Target, a metal-dependent transcriptional regulator from the TACK group: MSILKKGSSLSSEVKLTRSLEDYLEAVYILQVEKGEARMKDLAARLNVKASSANEAVEKLAERNLVKHERYGTITLTKEGEDLAKRIYNRHRILLKFLHEVLGVELDTAEEDSCALEHSISEETLNKLVKFIERLG

Starting binder, an 80-residue minibinder: SRIERIRRRAEERISRLPPELRERARRAFESSLRWRERVGPTEEDRAELLSLIRRIERSPGLSATARYIVRLALALFALR

Backbone model:
């Protein structure tokens, strides 16, 4: 769960499932790496059907995190970009913990960091992220 | 000294590893030394960190290869 799990319909807070967080992060990564995020690239990156990616993007758009533009392009709103950056930074810290701190091989750590984000509690994840930040 | 004792014990464990794992084990041990130096951990901080590493070690999403390395790192971080 993200830090936004509490603020569903209450004012400005946004709550996302872990699946939607993965999609939002992937949009951000595609924007950084390729200069644009297209629906087909999003589906390919997450290894999902185009219909599943479209449904997720629609849900993110309903939450004002992305806009589904013409020609299959997806853009981040200001809120979406801020949230995606936080998710991305959390992911990178977990990867760093596995690889640099615990000594797990890089390719394995890349795969396992995603699994850890989905398999451990939000409380545990937050404590771990804070520990890594203290470690520097 | 305490650090010298901890280092000696770590080297004893590391020397028993297959050669291809020793560099990774030394990296994990050096990380544990930086943690000990930087934070000067209370027993509570130590217990929390070891608990977090143990939860990772037990995670069903962790690959078997990574689980072995994480278990080794846990032992090195736990040295007194």
């Amino acid at each position: 769960m993200s830090i936004l799990k509490k603020g569903s319909s209450l004012s400005s807070e946004v709550k996302l499932t872990r699946s939607l967080e993965d999609y939002l992060e992937a949009v951000y990564i595609l924007q950084v790496e390729k200069g644009e995020a297209r629906m087909k690239d999003l589906a390919a990156r997450l290894n999902v059907k185009a219909s599943s990616a479209n449904e997720a993007v629609e849900k993110l758009a309903e939450r004002n995190l992305v806009k589904h533009e013409r020609y299959g392009t997806i853009t981040l709103t200001k809120e979406g970009e801020d949230l995606a950056k936080r998710i991305y930074n959390r992911h990178r810290i977990l990867l760093k913990f596995l690889h640099e701190v615990l000594g797990v091989e890089l390719d394995t750590a890349e795969e396992d960091s995603c699994a850890l984000e989905h398999s451990i509690s939000e409380e545990t994840l937050n404590k771990l992220v804070k520990f890594i930040e203290r470690l520097g | 000294s305490r650090i010298e004792r901890i280092r000696r014990r770590a080297e004893e464990r590391i020397s028993r590893l297959p050669p291809e794992l020793r560099e990774r084990a030394r990296r994990a041990f050096e990380s544990s030394l930086r943690w000990r130096e930087r934070v000067g951990p209370t027993e509570e901080d130590r217990a929390e960190l070891l608990s977090l590493i143990r939860r990772i070690e037990r995670s069903p999403g962790l690959s078997a290869t990574a689980r072995y390395i994480v278990r080794l790192a846990l032992a090195l971080f736990a040295l007194r």

The site was a largely helical face of the target, formed by residues between Leu94 and Gly136, with both hydrophobic and charged side chains. The binder met it with helices 2, 3 and 4 and the loop joining the last two. All structures and binding effects described here were computed, not measured in a laboratory.

## Variant 1: L52F and S63P

L52F with S63P was compared with the starting binder, the initial running best, and predicted binding favored the starting binder by far. In helix 3, Leu52 had rested against target Lys127 and Leu128, while loop residue Ser63 had hydrogen-bonded to target Asp112 through its side chain and backbone. The variant could not be placed reliably on the target. Proline lacks both a hydroxyl and a backbone NH, a plausible cause, although the larger Phe52 may have contributed.

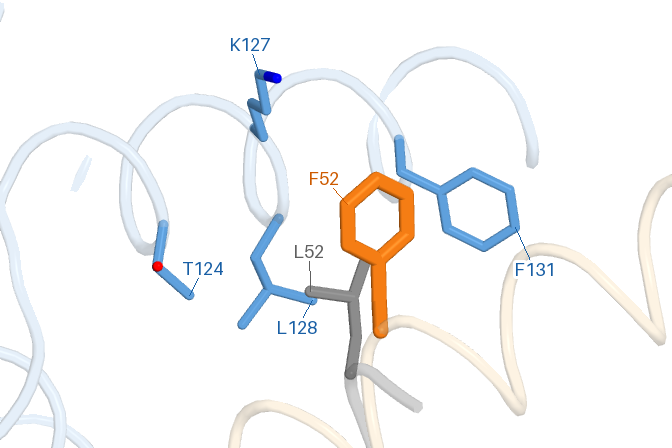
L52F beside target Thr124, Lys127, Leu128 and Phe131, with the old side chain gray, the new one orange and target residues blue. In every panel, a dashed line is a polar contact in that particular model; the text counts only contacts that most of the models share.

## Variant 2: L52F and L62A

As a result of L52F and L62A, predicted affinity fell sharply. No dependable binding mode emerged. Loop residue Leu62 had lain against target Asp112, and alanine offers much less surface. The recurrence of Phe52 suggested that a rigid ring fits poorly there, but it was never tested alone.

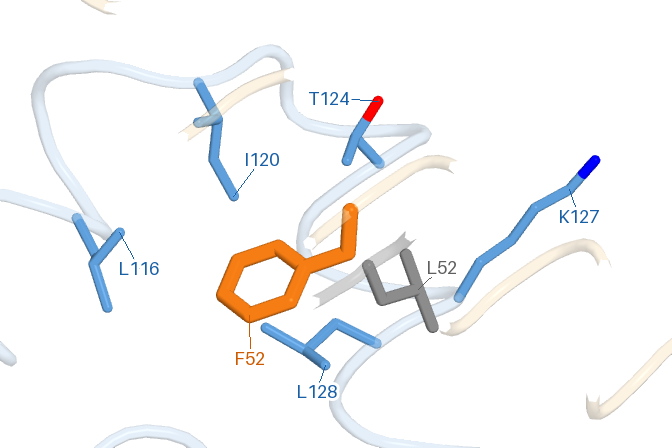
L52F among target Leu116, Ile120, Thr124, Lys127 and Leu128.

## Variant 3: D45E and F77R

D45E with F77R greatly weakened predicted binding. Asp45 in helix 3 had formed a salt bridge with target Arg134, and Phe77 in helix 4 had covered target Val101. Glutamate preserves the charge, whereas arginine brings one to a hydrophobic contact. F77R was thus the likelier culprit, though the variant's position was too uncertain to check.

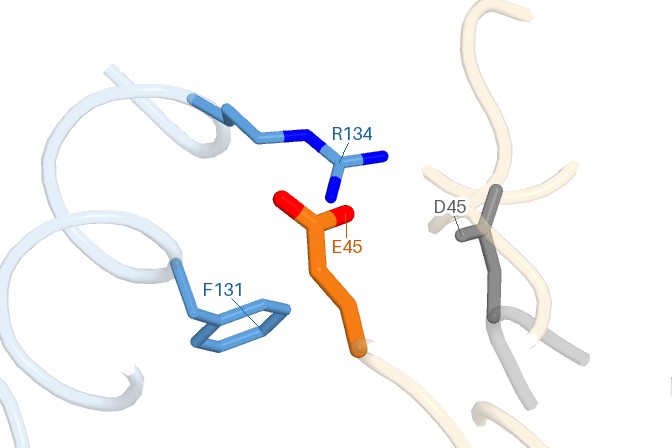
D45E near target Phe131 and Arg134, overlaid on the earlier design's pose.

## Variant 4: R24K and R27V

Against R24K with R27V, the running best held a large advantage in predicted binding. In helix 2, Arg24 had only grazed target Glu105, and Arg27 had no stable partner. These contacts did not explain the result, and the variant gave no trustworthy complex. Reduced positive charge or valine's low helix propensity may have mattered.

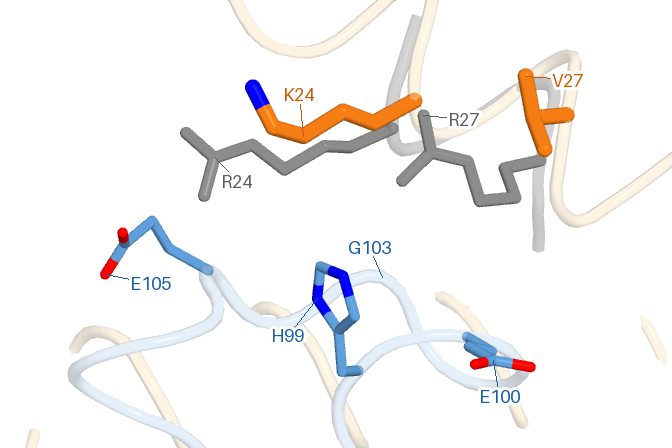
R24K and R27V near target His99, Glu100 and Glu105, overlaid on the earlier design's pose.

## Variant 5: R38M and I56M

With R38M and I56M, computed affinity dropped steeply. Arg38 in helix 2 had leaned on target Leu135 and hydrogen-bonded to its backbone, while Ile56 in helix 3 had packed against target Phe97. Methionine cannot donate that bond and is more flexible than isoleucine. With the binding mode unresolved, either change could have been responsible.

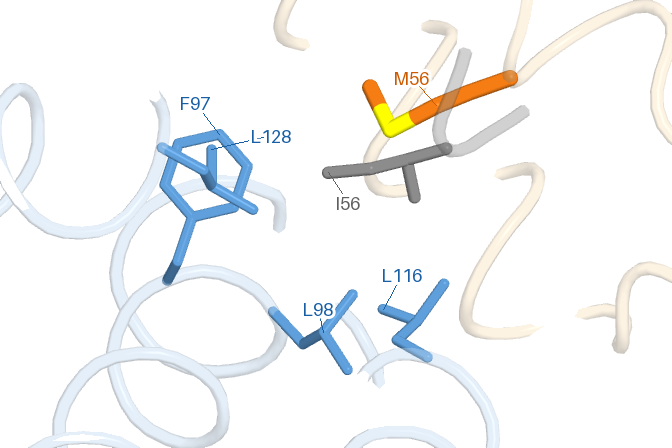
I56M among target Phe97, Leu98, Leu116 and Leu128, overlaid on the earlier design's pose.

## Variant 6: A28G and A73G

A28G with A73G made modelled binding much weaker. Ala28 in helix 2 had brushed target Leu102, and Ala73 in helix 4 had sat against it. The variant found no convincing placement. Glycine removes the methyl group and tends to destabilize helices, so both packing and fold may have suffered.

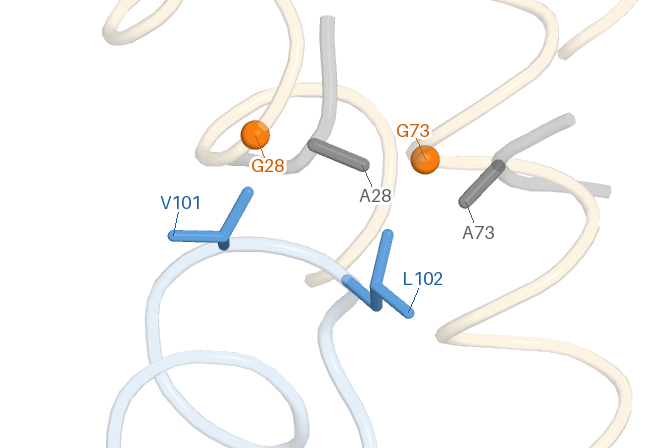
A28G and A73G near target Val101 and Leu102, overlaid on the earlier design's pose.

## Variant 7: A73F

Between A73F and the running best, predicted binding favored the running best. The modelled complex became unreliable. Where alanine had fitted against target Leu102, an aromatic ring probably demanded more room than was available.

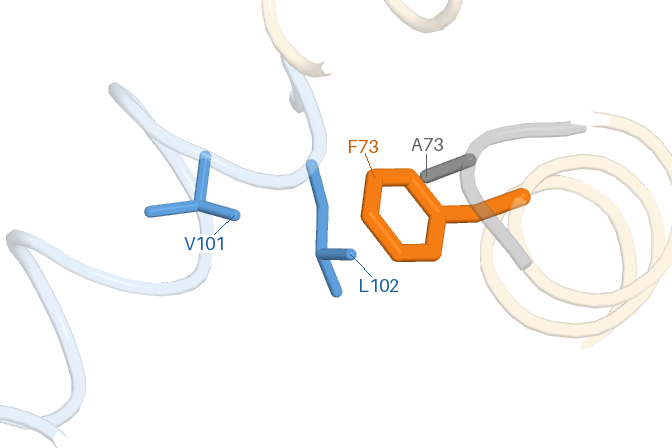
A73F beside target Val101 and Leu102.

## Variant 8: T65E

As a result of T65E, predicted affinity increased. Thr65 in helix 4 had made no lasting contact, but the longer glutamate reached target Thr108 and hydrogen-bonded to it. Elsewhere, binder Ser31 gained a hydrogen bond to the backbone of target Val101, and binder Glu48 a salt bridge with target Lys127. The benefit may have come from these adjustments as well as the direct bond. T65E was carried forward in the new running best.

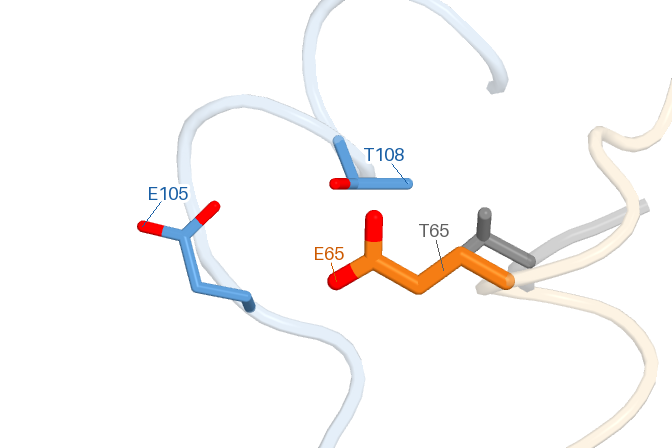
T65E beside target Glu105 and Thr108.

## Variant 9: R27E and I69E

R27E with I69E severely weakened predicted binding. In the running best, binder Arg27 hydrogen-bonded to target His99 and lay against Glu100; glutamate kept neither contact. Ile69 in helix 4 had covered target Gly103 and Val104, whereas Glu69 touched Val104 and hydrogen-bonded to the backbone of Glu105. Binder Ala28, Glu48 and Glu65 also lost their contacts with target Leu102, Lys127 and Thr108, respectively. Extra negative charge near the target's glutamates was probably unfavorable, as was a carboxylate on a nonpolar patch.

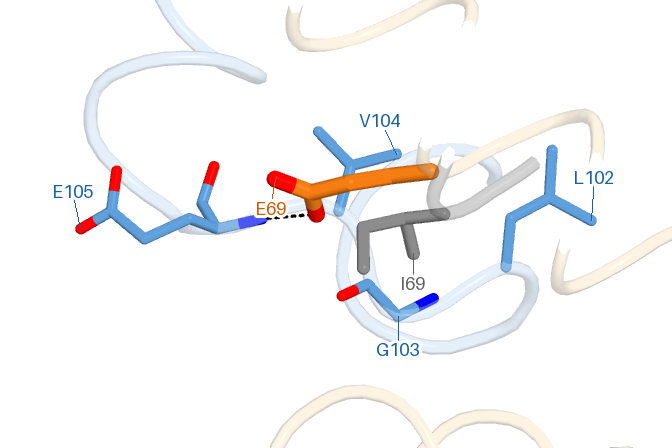
I69E beside target Leu102, Gly103, Val104 and Glu105.

## Variant 10: S31N and I53V

S31N with I53V trailed the running best by a wide margin in predicted binding. Ser31 in helix 2 had nestled against target Val101 and bonded to its backbone, and Ile53 in helix 3 had contacted target Phe97 and Leu102. No reliable complex was obtained. Asparagine may have crowded a close contact, or the shorter valine may have left a hydrophobic gap.

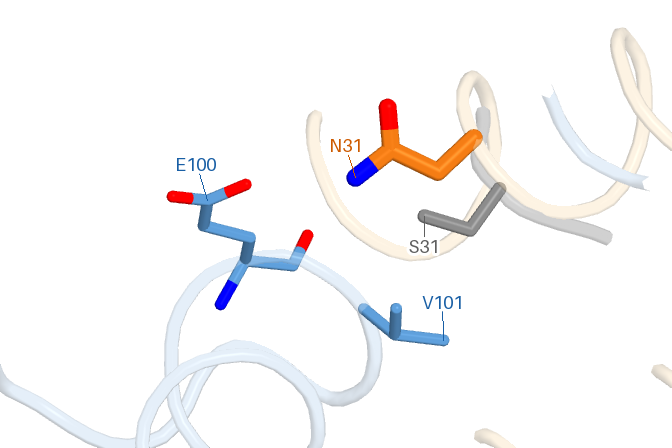
S31N near target Glu100 and Val101, overlaid on the earlier design's pose.

## Variant 11: R34I

After R34I, predicted affinity held about level. In helix 2, both arginine and isoleucine merely skimmed target Leu135, which suggested a peripheral position. Binder Arg38 picked up a hydrogen bond to the Leu135 backbone without evident benefit, and the mutation was not kept.

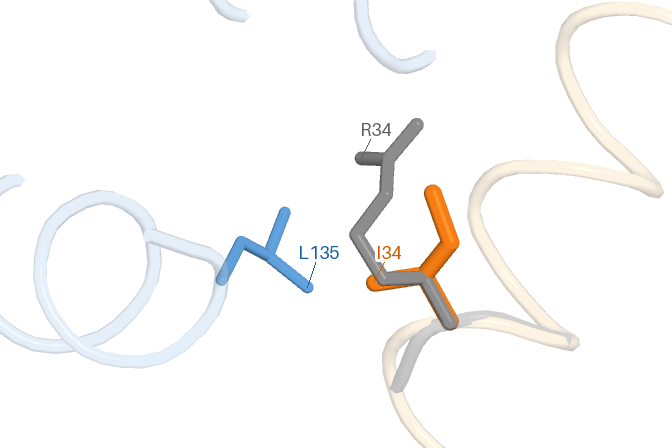
R34I beside target Leu135.

## Variant 12: G61W and S63T

G61W with S63T greatly reduced computed binding strength. In the binder's loop, Gly61 had lightly touched target Asp112 and Ala115, and Ser63 had hydrogen-bonded to Asp112. The variant's placement was uncertain. Threonine retains a hydroxyl but adds a branch, while tryptophan adds bulk and restricts the backbone, so either could have distorted the loop.

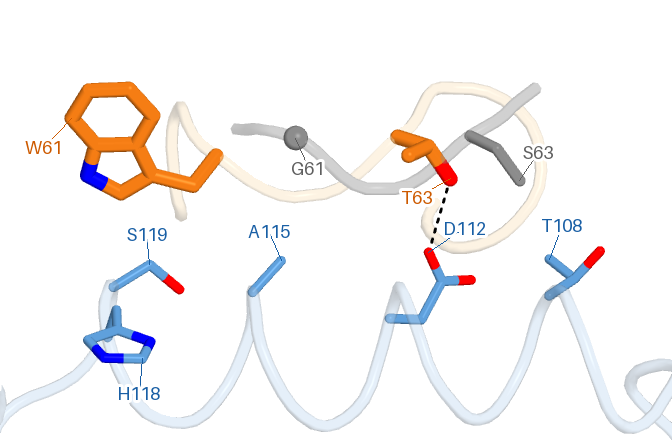
G61W and S63T near target Asp112, Ala115, His118 and Ser119.

## Variant 13: S31N and A66F

When S31N and A66F were set against the running best, predicted binding strongly favored the running best. Again no dependable complex emerged. Ala66 in helix 4 had packed against target Val104, where a ring might not fit. Asn31 may also have disturbed the close approach to target Val101, but it was never tested separately.

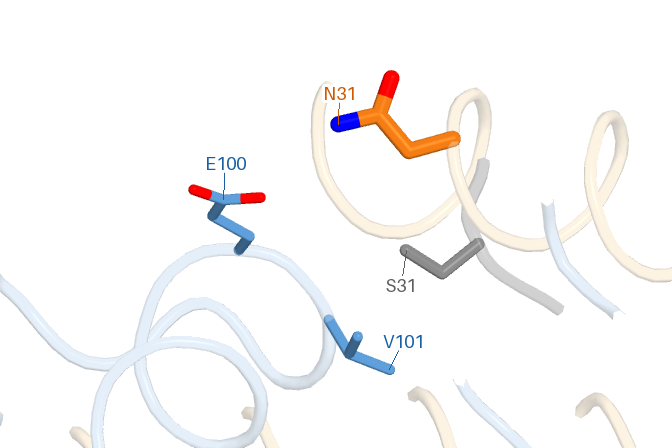
S31N in this variant near target Glu100 and Val101, overlaid on the earlier design's pose.

## Variant 14: L33V and P41L

As a result of L33V and P41L, predicted affinity rose. Position 33 in helix 2 had no persistent target contact before or after, and loop position 41 gained only a glancing one with target Leu135. Direct contacts therefore explained little.

Helix 2, however, changed partners. Arg27 gained a salt bridge with target Glu105, and Ala28 moved from target Leu102 to Gly103. Ser31 lost its contacts with target Val101, whose backbone now bonded to binder Ser32. The mutations may have let the helix settle differently, though neither could be credited alone. Both joined T65E in the running best.

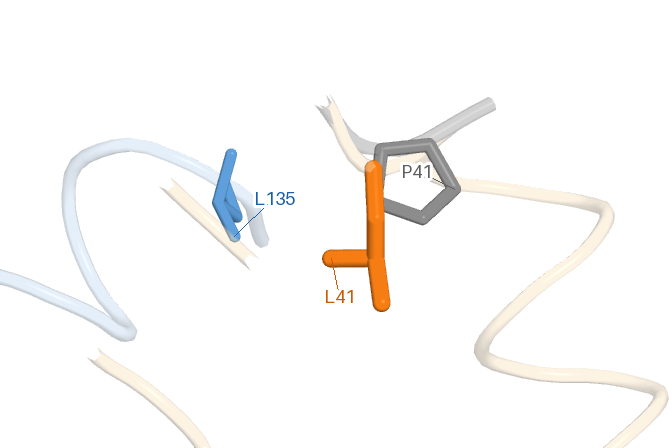
P41L beside target Leu135, with the old binder overlaid on the new pose.

## Variant 15: S32I and E65D

S32I with E65D left predicted binding essentially unchanged. Binder position 32 exchanged its hydrogen bond to target Val101 for packing against Leu102. The shorter Asp65 lost the bond to target Thr108 and scarcely reached it, while binder Ile69 gained contact with target Gly103. New packing may have offset the lost bonds, or those bonds may have mattered little. Neither mutation was kept.

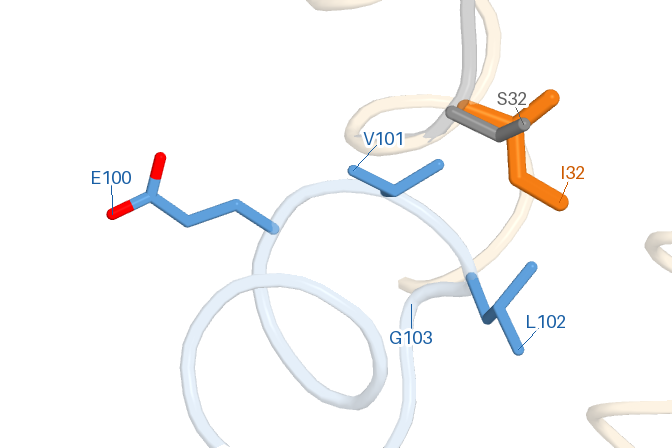
S32I beside target Glu100, Val101, Leu102 and Gly103.

## Variant 16: I69M

For I69M versus the running best, the predicted binding advantage went to the running best. Isoleucine had packed against target Val104, but methionine only brushed Leu102, Gly103 and Val104. Binder Arg24 also lost contact with target Glu105, while binder Asp45 gained one with target Phe131. A compact, branched hydrophobe apparently suited this patch better than a flexible chain.

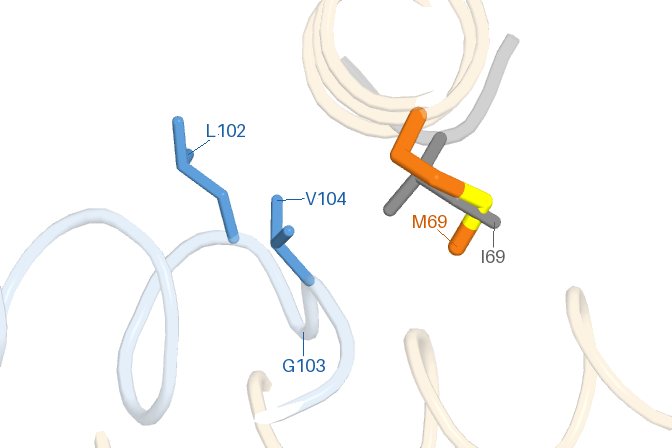
I69M beside target Leu102, Gly103 and Val104.

## Variant 17: A66S

With A66S, computed affinity stayed about the same. Serine preserved the packing against target Val104 and added a hydrogen bond to target Asp112. That bond may only have repaid the cost of removing water from the polar groups. Ala66 was retained.

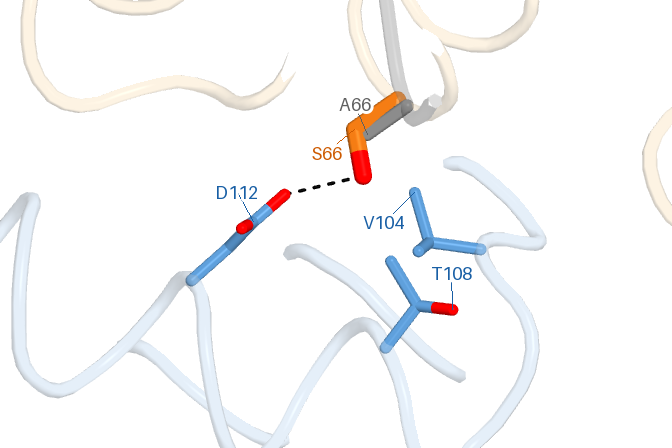
A66S beside target Val104, Thr108 and Asp112.

## Variant 18: R38D and A73I

R38D with A73I made little difference to predicted binding. Binder Arg38 had formed a salt bridge with target Glu100 and a hydrogen bond to the Gly136 backbone, but had also sat near the like charge of Lys96. Aspartate made no steady contact, shedding attraction and repulsion together. Ile73 still packed on target Leu102, so this position could accommodate more than alanine. Binder Trp35 lost its bond to target Gly136, and binder Asp45 and Phe77 lost their packing on target Leu135 and Val101. Opposing effects may have cancelled, and neither mutation was kept.

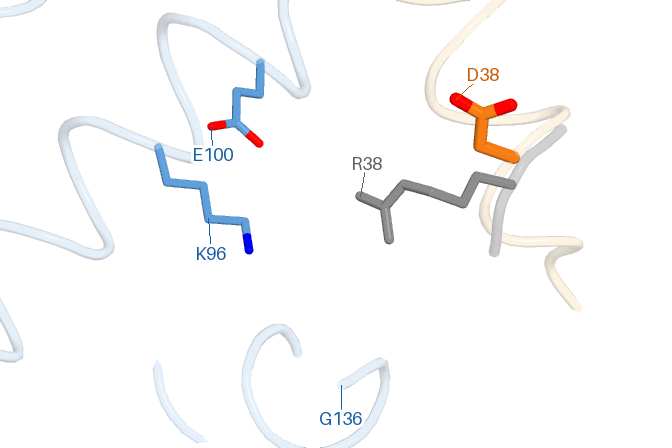
R38D near target Lys96, Glu100 and Gly136.

## The final design

The best design overall was variant 14, carrying L33V, P41L and T65E. It was predicted to bind far better than the starting binder, with a confidently modelled interface.

Final sequence: SRIERIRRRAEERISRLPPELRERARRAFESSVRWRERVGLTEEDRAELLSLIRRIERSPGLSAEARYIVRLALALFALR

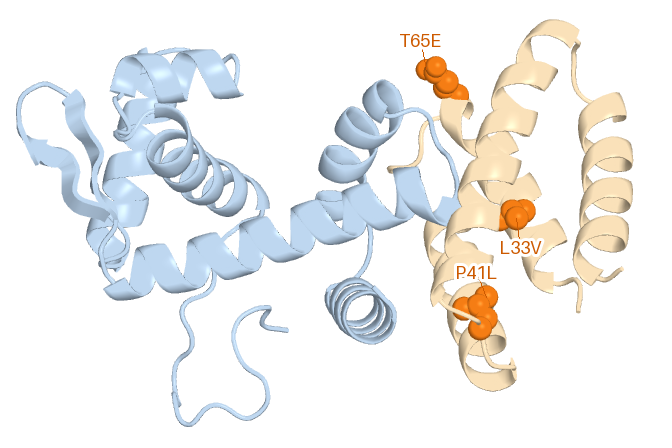
The final complex, with the target pale blue, the binder pale orange and side chains that differ from the start as orange spheres.

The predictions favored a hydrophobic center. Binder Leu49, Leu52, Ile53 and Ile56 together covered target Phe97, Leu102, Ile120, Leu128 and Phe131, while binder Trp35 and Phe77 met target Val101. Along target Leu102 and Val104, the preference was for branched hydrophobes at binder positions 69 and 70, a small residue at 66, and alanine or possibly isoleucine at 73.

Around that center, the favored design placed complementary polar groups. Binder Arg27 paired with target Glu105, binder Asp45 and Glu48 with target Arg134, and binder Glu65 with target Thr108, although aspartate at 65 was tolerated alongside S32I. Small serines at 31 and 32 reached the target backbone, and those at 59 and 63 bonded to target Ser119 and Asp112. Positions 34 and 38 appeared more forgiving.

The predictions argued directly against phenylalanine at 73 and methionine at 69. Less certainly, because the mutations came in pairs, they discouraged aromatic rings at 52, 61 and 66, glycine at 28 and 73, asparagine at 31, replacing Ser63, an acid at 27, and charges at the hydrophobic positions 69 and 77.